# Redesigning a Two-Helix Binder Against a DUF4376 Domain-Containing Protein

The target is a DUF4376 domain-containing protein, and the binder is a 67-residue miniprotein.

Target sequence: MYYLIKNDTLVDQSEIESDLLLISENGMFITDSWPPTGKKFENGNWREKTISEKTEDGEISLENRRLILKTEILNFLSMKLEQGVQFHGFNFQAREEDLIRMSLAIKKIELGGSWSGFWRDSVNQWRELTSEQLNELALTAGNFWETCFRKSRTLIDELPSKNKTQLANYNIQAAWDAIN

Starting binder sequence: RSEAIKAAAAALLALLRPDLESLRRRSRSSSSSSSEDRRRSSRSIRILEFLARIAERILERYDWDDE

Predicted starting complex, target first:
Amino acid sequence: MYYLIKNDTLVDQSEIESDLLLISENGMFITDSWPPTGKKFENGNWREKTISEKTEDGEISLENRRLILKTEILNFLSMKLEQGVQFHGFNFQAREEDLIRMSLAIKKIELGGSWSGFWRDSVNQWRELTSEQLNELALTAGNFWETCFRKSRTLIDELPSKNKTQLANYNIQAAWDAIN
Amino acid sequence: RSEAIKAAAAALLALLRPDLESLRRRSRSSSSSSSEDRRRSSRSIRILEFLARIAERILERYDWDDE
Repeated sequence: MYYLIKNDTLVDQSEIESDLLLISENGMFITDSWPPTGKKFENGNWREKTISEKTEDGEISLENRRLILKTEILNFLSMKLEQGVQFHGFNFQAREEDLIRMSLAIKKIELGGSWSGFWRDSVNQWRELTSEQLNELALTAGNFWETCFRKSRTLIDELPSKNKTQLANYNIQAAWDAIN
Repeated sequence: RSEAIKAAAAALLALLRPDLESLRRRSRSSSSSSSEDRRRSSRSIRILEFLARIAERILERYDWDDE
């Protein structure tokens, strides 16, 4: 299929390009792609379709939409772990590497090693903590990490049961907040 | 990044499990410990057990993500 276009308007279309050439005038062009792939005409302009719109229109397979959502849920998990936990008036990240570092520090102290007395908060300031406070921070951060991981798994595991409209309009924040 | 975290979690778990058994044996066999010393040892065992569970869960996440 060929399309004759003038001023972003479809003038005519044909399976035969030469038929359009016969009626073409200055300021017109012929294309085999109309409307523009992945775009939507809105308020006098072309814009990119959203992922939701592409999913509803079948331009993205449901399998690919689920993969996109899985990636976005994992990014949302990472964001939550970076936001971390409030502890004694300061905020501390609860990423896997933070939990591993807390664990190694606690293990070192248990073996009779030294404790520096400081832990880095989420805004990169050193905060003075006792070894007992480090233990409590590790419990708080570890429990938060487990909750976040469980929520992310719940959301991802539910994706295969979602229909097209549910996947197209999926709101990660709302779904996350709905899990206890 | 994910390979480094996986390796670190596995190494941590390998360190924690034998040491937990050793700590539990020493705690049980100490006949001269005060009740305060026993409470401190119990708290240390519980925190190390918790951290070992967290390391296991981290490994589960990254094993799952390899799919």

Every structure and every outcome described here was computed, not measured in a laboratory. Whether any of these designs binds in reality is unknown.

## The site

The binder met the target's helices with two helices of its own. The target's surface was mixed. Its nonpolar residues included L99, I100, I106 and L139, its aromatic ones W145 and F149. Around them lay acidic residues (E96, E97, E110, E146) and basic ones (K107, R153).

In the starting design, the binder's first helix placed A8 and L12 against I100 of the target, while D19 paired with K107. The second helix supplied most of the contacts. I47, F50, L51 and I54 lay over the nonpolar stretch, and R57 and R61 formed salt bridges with E146 and E96. Each design below changed the running best, meaning the best design found up to that point.

## L51T with I54M

Both substitutions fell in the middle of helix 2. L51 packed against S103 and I106 of the target, and I54 against L99, G142 and E146. According to the structural model, the pair greatly decreased binding to the target, so the starting design remained the running best. The model could not place either new side chain with confidence, so no new contacts can be described. Threonine is smaller and more polar than leucine, which may have suited I106 poorly, but the effects of the two changes cannot be separated.

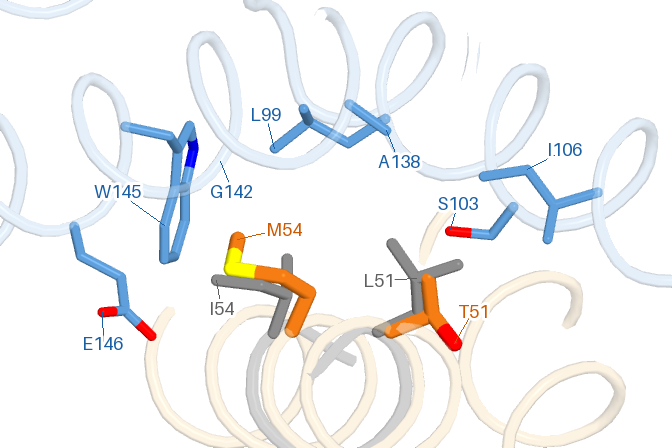
Close-up of L51T and I54M, with the old side chains in gray, the new ones in orange and target residues, including S103, I106, L99 and E146, in blue. In every panel, a dashed line is a polar contact in that particular model; some don't hold up in repeat predictions, and the text doesn't count them.

## L48A with Y62N

L48 had no lasting contact with the target, whereas Y62, near the end of helix 2, rested against E96. Versus the running best, this design was predicted to bind far worse, and it was set aside. Again the modelled placement was too uncertain to show what A48 or N62 did. Asparagine lacks tyrosine's aromatic ring, so lost packing at E96 is one possible cause. The old contacts alone do not explain so large a drop.

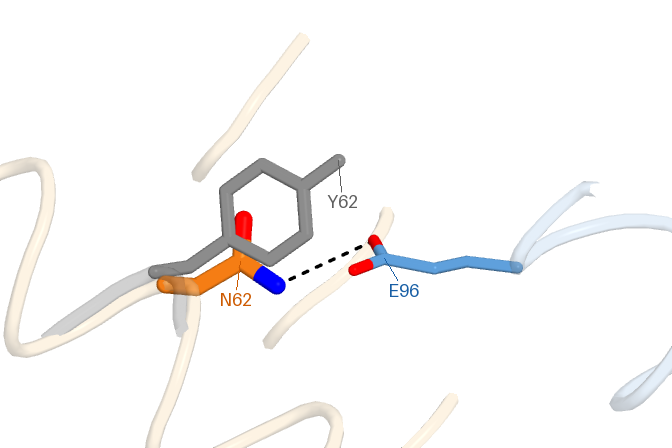
Close-up of Y62N beside target residue E96.

## L23F

This single substitution lay late in helix 1, where L23 made no steady contact with the target. Summed up in a word, the predicted effect on binding was "better", and L23F was carried forward. F23 made no steady contact either. The one recorded gain was elsewhere, where the binder's L16 came to pack on K107. Because F23 itself did not touch the target steadily, the contacts leave most of the improvement unexplained.

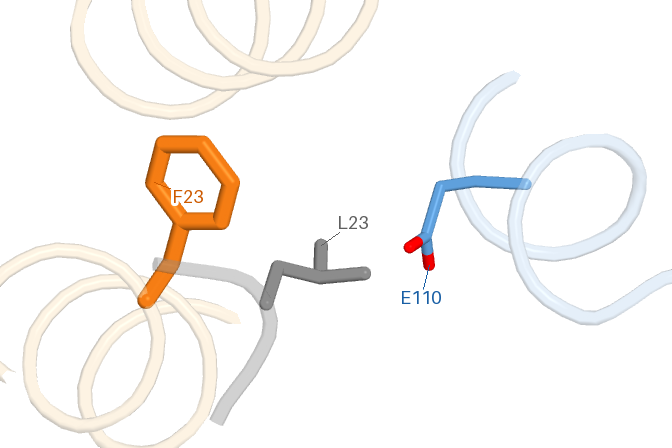
Close-up of L23F, with target residue E110 drawn.

## R1M with R43I

Two arginines were replaced by nonpolar residues. R1, in the loop before helix 1, formed a salt bridge with E97 of the target, although it also sat near the like-charged R95. R43, early in helix 2, formed a salt bridge with E132. According to the structural model, the two substitutions together decreased binding to the target, and the running best was unchanged. Neither M1 nor I43 kept a steady contact. Losing two charge pairs probably contributed, since neither new side chain can form a salt bridge.

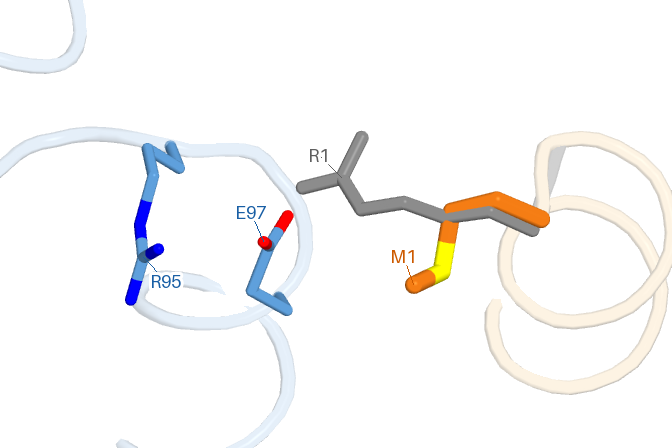
Close-up of R1M near target residues R95 and E97.

## A9T with W64L

A9, in helix 1, made only a slight contact with I100. W64, near the end of helix 2, packed against R153. Versus the running best, the double substitution was predicted to bind better, and both changes were kept. T9 touched I100 as lightly as alanine had, and L64 still packed on R153. Elsewhere, Y62 gained a hydrogen bond to E96, while I54 lost its packing on L99. The smaller L64 evidently sufficed to hold the R153 contact, but the gain cannot be assigned to either change.

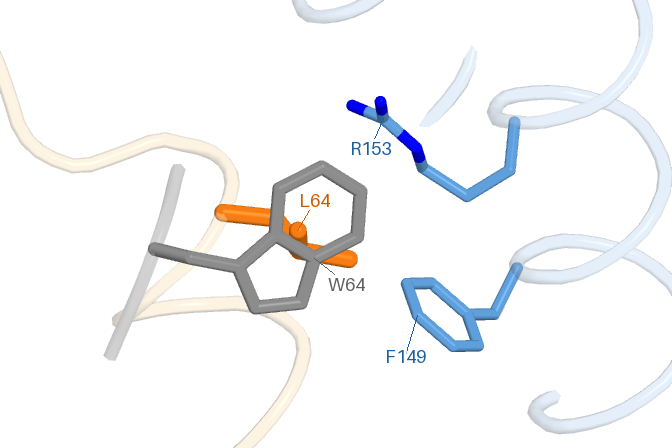
Close-up of W64L, with target residues F149 and R153.

## I58L with D65S

I58 packed against E96 and W145 of the target, and D65 against L74. In a word, the predicted result for binding was "worse", and by a large margin, so neither change was adopted. L58 kept both of the isoleucine's contacts, but S65 lost the one to L74. R61 gained packing on E96, while E60 lost its packing on F149. These modest exchanges do not account for the size of the fall. They do show that preserving a residue's list of contacts does not guarantee preserving predicted binding.

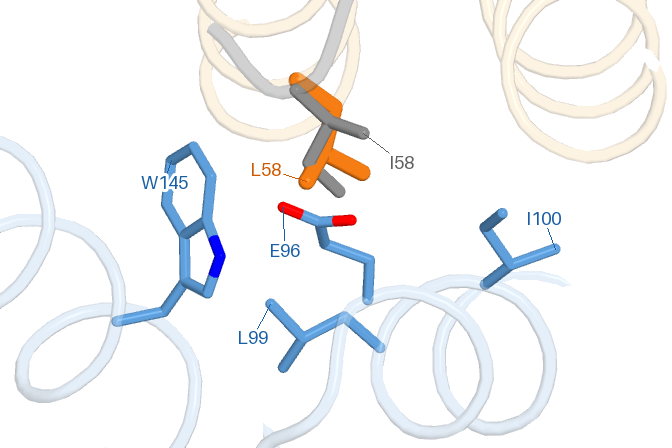
Close-up of I58L among target residues E96, L99, I100 and W145.

## L51V with R53A

L51 now packed on S103 and A138, and R53 formed a salt bridge with E146. According to the structural model, shortening both side chains greatly decreased binding to the target, and the running best stood. V51 kept S103 but lost A138, and A53 touched nothing steadily. Contacts also disappeared elsewhere: L12 left I100, and L48 left I106 and K107. Lost nonpolar bulk and a lost charge pair are both plausible causes, and this design cannot separate them.

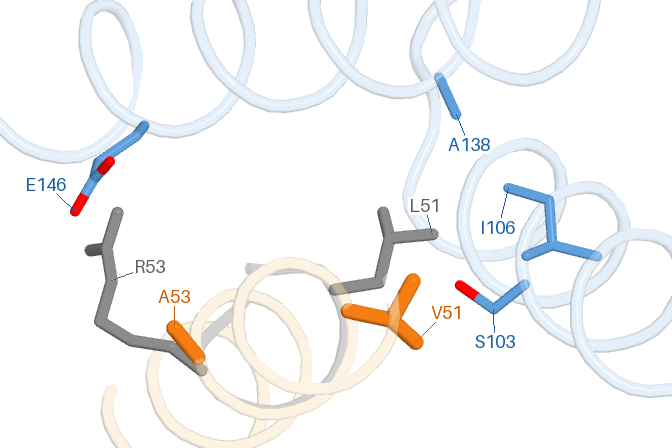
Close-up of L51V and R53A, with target residues S103, I106, A138 and E146.

## T9M with L48D, F50L and D65V

T9 lightly touched I100. L48 packed on I106, K107 and E110; F50 on L139, G142 and N143; and D65 on L74. Versus the running best, the four substitutions together were predicted to bind far worse, and none was retained. The model gave no reliable placement for the new side chains. An aspartate facing nonpolar I106 and acidic E110 is a likely liability, though the nearby K107 could partly offset it, and three other changes were present.

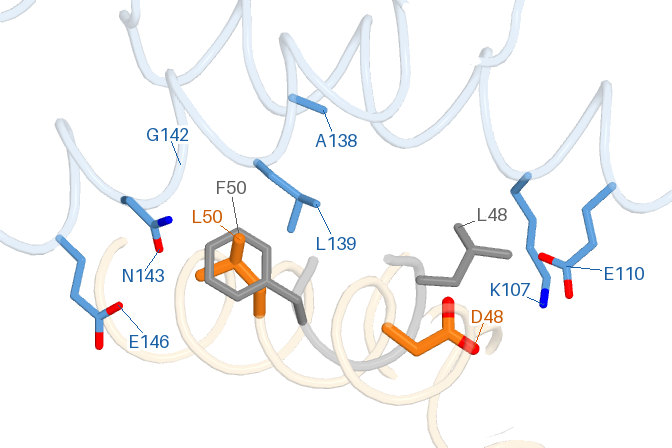
Close-up of L48D and F50L near target residues I106's neighbors K107 and E110, and L139, G142 and N143.

## L15I with L48V, F50Y and L64F

L15 packed on K107, L48 on I106, K107 and E110, F50 on L139, G142 and N143, and L64 on R153. In a word, the predicted effect on binding was "neutral", and the running best was retained. I15 made only slight contacts with L104 and K107, while V48 kept all three of leucine's. Y50 still packed on L139 and G142, and its side chain formed hydrogen bonds with N143 and with the backbone of G142 and N143. F64 added F149 to R153. Elsewhere, R46 gained a salt bridge with E110, R61 gained packing on E96, and E60 lost F149. Tyrosine probably fitted because it keeps an aromatic ring while adding a polar group.

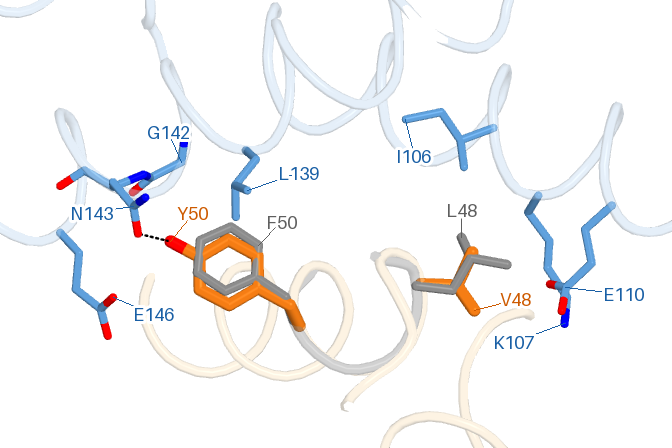
Close-up of L48V and F50Y, with target residues I106, K107, E110, L139, G142 and N143.

## A7Q with T9A, L15E and R61K

A7 had no steady contact, T9 a slight one with I100, and L15 packed on K107. R61 formed a salt bridge with E96 and packed on W145 and F149. According to the structural model, this set increased binding to the target, and all four substitutions were carried forward. Q7 remained without a steady contact and A9 still touched I100 lightly. E15 kept its packing on K107 and added a salt bridge, as suits an acid beside a lysine. K61 kept the salt bridge and all the packing, and added packing on E96. Elsewhere, F23 gained packing on E110 and L111, D19 gained L111, and L48 lost I106. No single change can claim the improvement.

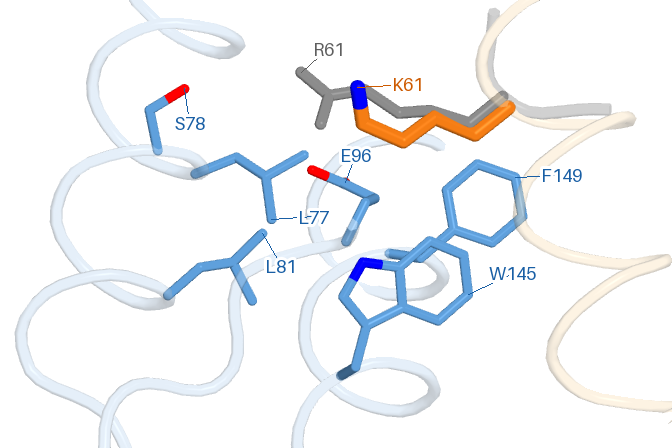
Close-up of R61K, with target residues E96, W145 and F149.

## A9V with K61N

A9 made its slight contact with I100, while K61 packed on E96, W145 and F149 and formed a salt bridge with E96. Versus the running best, this pair was predicted to bind worse, and it was not adopted. V9 packed properly on I100, but N61 kept only F149. D19 and F23 gained packing on K107, and S41 gained a hydrogen bond to E110. Against that, I5 lost E96, A8 lost I100 and E15 lost its packing on K107. Asparagine carries no charge to pair with E96, which probably outweighed valine's gain.

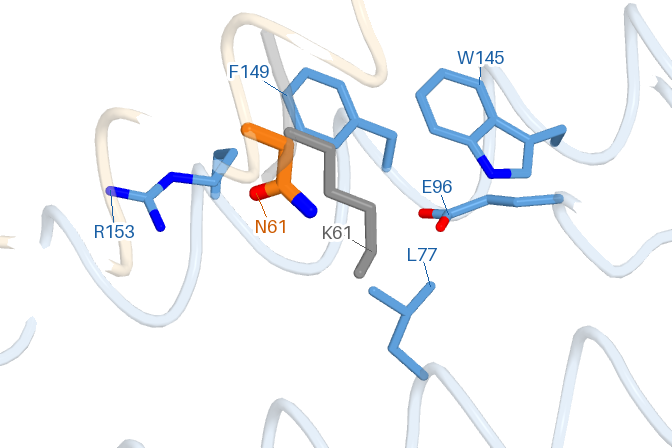
Close-up of K61N, with target residues E96, W145 and F149.

## F50D with L51N

F50 packed on L139, G142 and N143, and its neighbor L51 on S103 and I106. In a word, predicted binding became "worse", again by a large margin, and the running best was unchanged. D50 had no steady contact. N51 still packed on S103, and its side chain formed a hydrogen bond to that residue's backbone, but it lost I106. I47 also lost I106 and L139, and E15 its packing on K107, while I54 gained W145 and I58 gained L99. Polar side chains probably served poorly beside I106 and L139, and the new hydrogen bond did not make up for it.

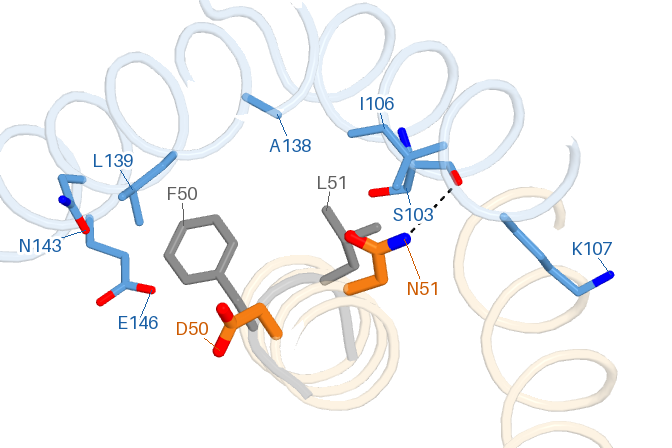
Close-up of F50D and L51N, with target residues S103, I106, L139 and N143.

## R1E with L16V, F23Q and R53V

R1 and R53 formed salt bridges with E97 and E146. L16 packed on K107, and F23 on E110 and L111. According to the structural model, the four substitutions greatly decreased binding to the target, and all were discarded. E1 and Q23 had no steady contact, and V16 and V53 only slight ones with K107 and E146. Elsewhere, L12 lost I100 and L104, and D19 lost L111, while F50 gained A138 and R57 gained packing on E146. The loss of both salt bridges probably mattered, and E1 placed a negative charge where E97 already supplied one.

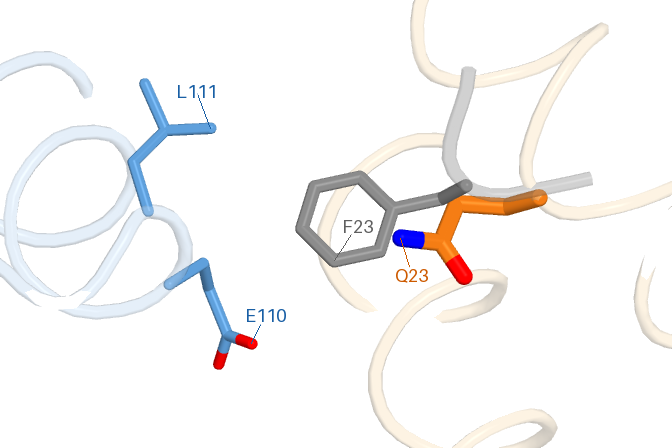
Close-up of F23Q, with target residues E110 and L111.

## D19V with S42A

D19, in helix 1, formed a salt bridge with K107 and packed on L111. S42, early in helix 2, made no steady contact. Versus the running best, this design was predicted to bind better, and both substitutions were carried forward. V19 kept L111 but gave up the salt bridge, and A42 remained without a steady contact. E15 lost its packing on K107, and F23 its packing on L111. Nonpolar valine suits L111, but since contacts were lost overall, they do not fully explain the gain.

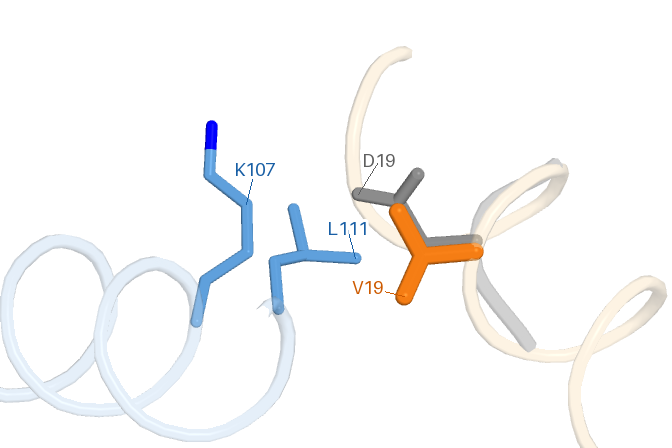
Close-up of D19V, with target residues K107 and L111.

## R1S with R57G, Y62F and L64E

R1 formed its salt bridge with E97. R57 formed one with E146 and packed on W145 and F149. Y62 packed on E96, and L64 on F149 and R153. In a word, the predicted effect on binding was "neutral", and the running best was kept. S1 lost its contact, and G57 only grazed W145 and F149. F62 still packed on E96, and E64 exchanged its packing for a salt bridge with R153. D65 also gained a salt bridge with R153, and I58 gained I100. The new charge pairs with R153 may have offset those lost at E97 and E146.

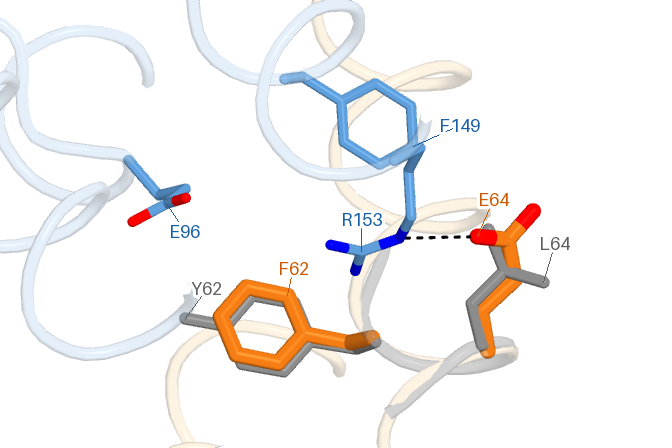
Close-up of Y62F and L64E, with target residues E96, F149 and R153.

## L12V with F50E

L12 packed on I100, S103 and L104, and F50 on L139, G142 and N143. According to the structural model, the pair greatly decreased binding to the target, and neither change was accepted. V12 lost S103, and E50 kept only L139. I47 and L51 lost I106, and I54 lost L99, while V19 gained K107, S44 gained packing on E110 and L48 gained I106. A charged glutamate is poorly matched to L139, which probably contributed, alongside valine's smaller size.

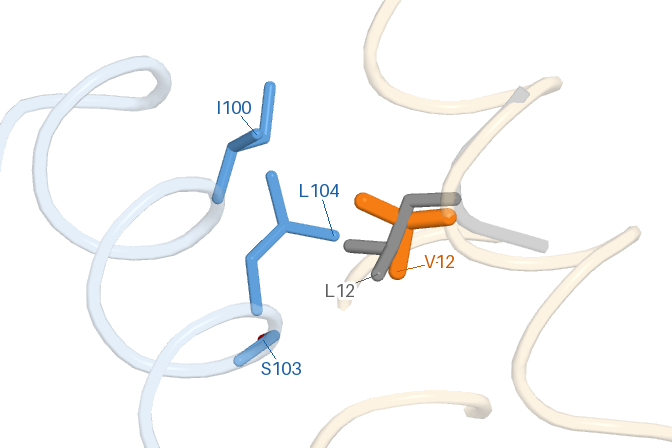
Close-up of L12V, with target residues I100, S103 and L104.

## The final design

The best design overall was the one reached with D19V and S42A. It differed from the start by A7Q, L15E, D19V, L23F, S42A, R61K and W64L, and was predicted to bind far better.

Final binder sequence: RSEAIKQAAAALLAELRPVLESFRRRSRSSSSSSSEDRRRSARSIRILEFLARIAERILEKYDLDDE

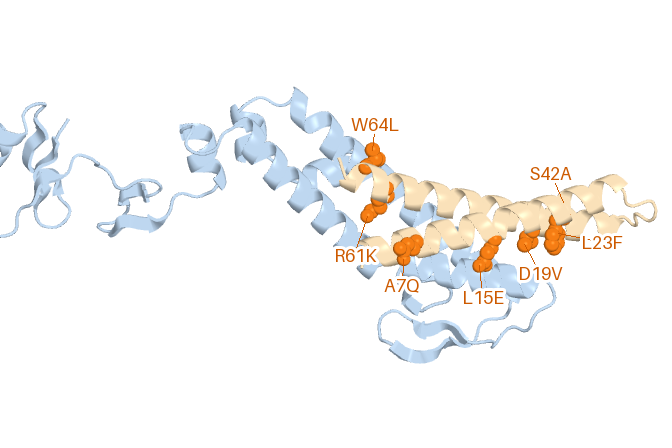
The whole final complex, with the target in pale blue, the binder in pale orange and the side chains that differ from the start as orange spheres.

## What this target wants from a binder

The predictions favor a nonpolar center on helix 2. Position 50 faces L139, G142 and N143 and calls for an aromatic side chain: phenylalanine served well, and tyrosine was tolerated. Designs with leucine, aspartate or glutamate there all fared far worse, though always with other changes. Leucine is the safest choice at 51, beside S103 and I106, since designs with threonine, valine or asparagine all fell sharply. Keeping I47, I54 and I58 is also prudent, as is keeping L12 on helix 1 against I100.

Around that center, charge should complement the target. At 61, arginine or lysine can pair with E96, while the design with asparagine did worse. At 15, glutamate can pair with K107. R53 is worth keeping opposite E146, because both designs that lost it dropped sharply. R1 pairs with E97, but its importance is less certain, since a design with serine there held level.

Some positions are more forgiving. Position 64, near F149 and R153, accepted leucine, phenylalanine and glutamate. At 62, phenylalanine was tolerated in place of tyrosine, while the design with asparagine fared far worse. Valine at 19 and phenylalanine at 23 appeared in improved designs, for reasons the contacts only partly show.

The predictions advise against putting acidic or small polar side chains in the nonpolar center, and against removing several charge pairs without replacing them. Most of these lessons come from substitutions made together, so they are best treated as guides and tested one position at a time.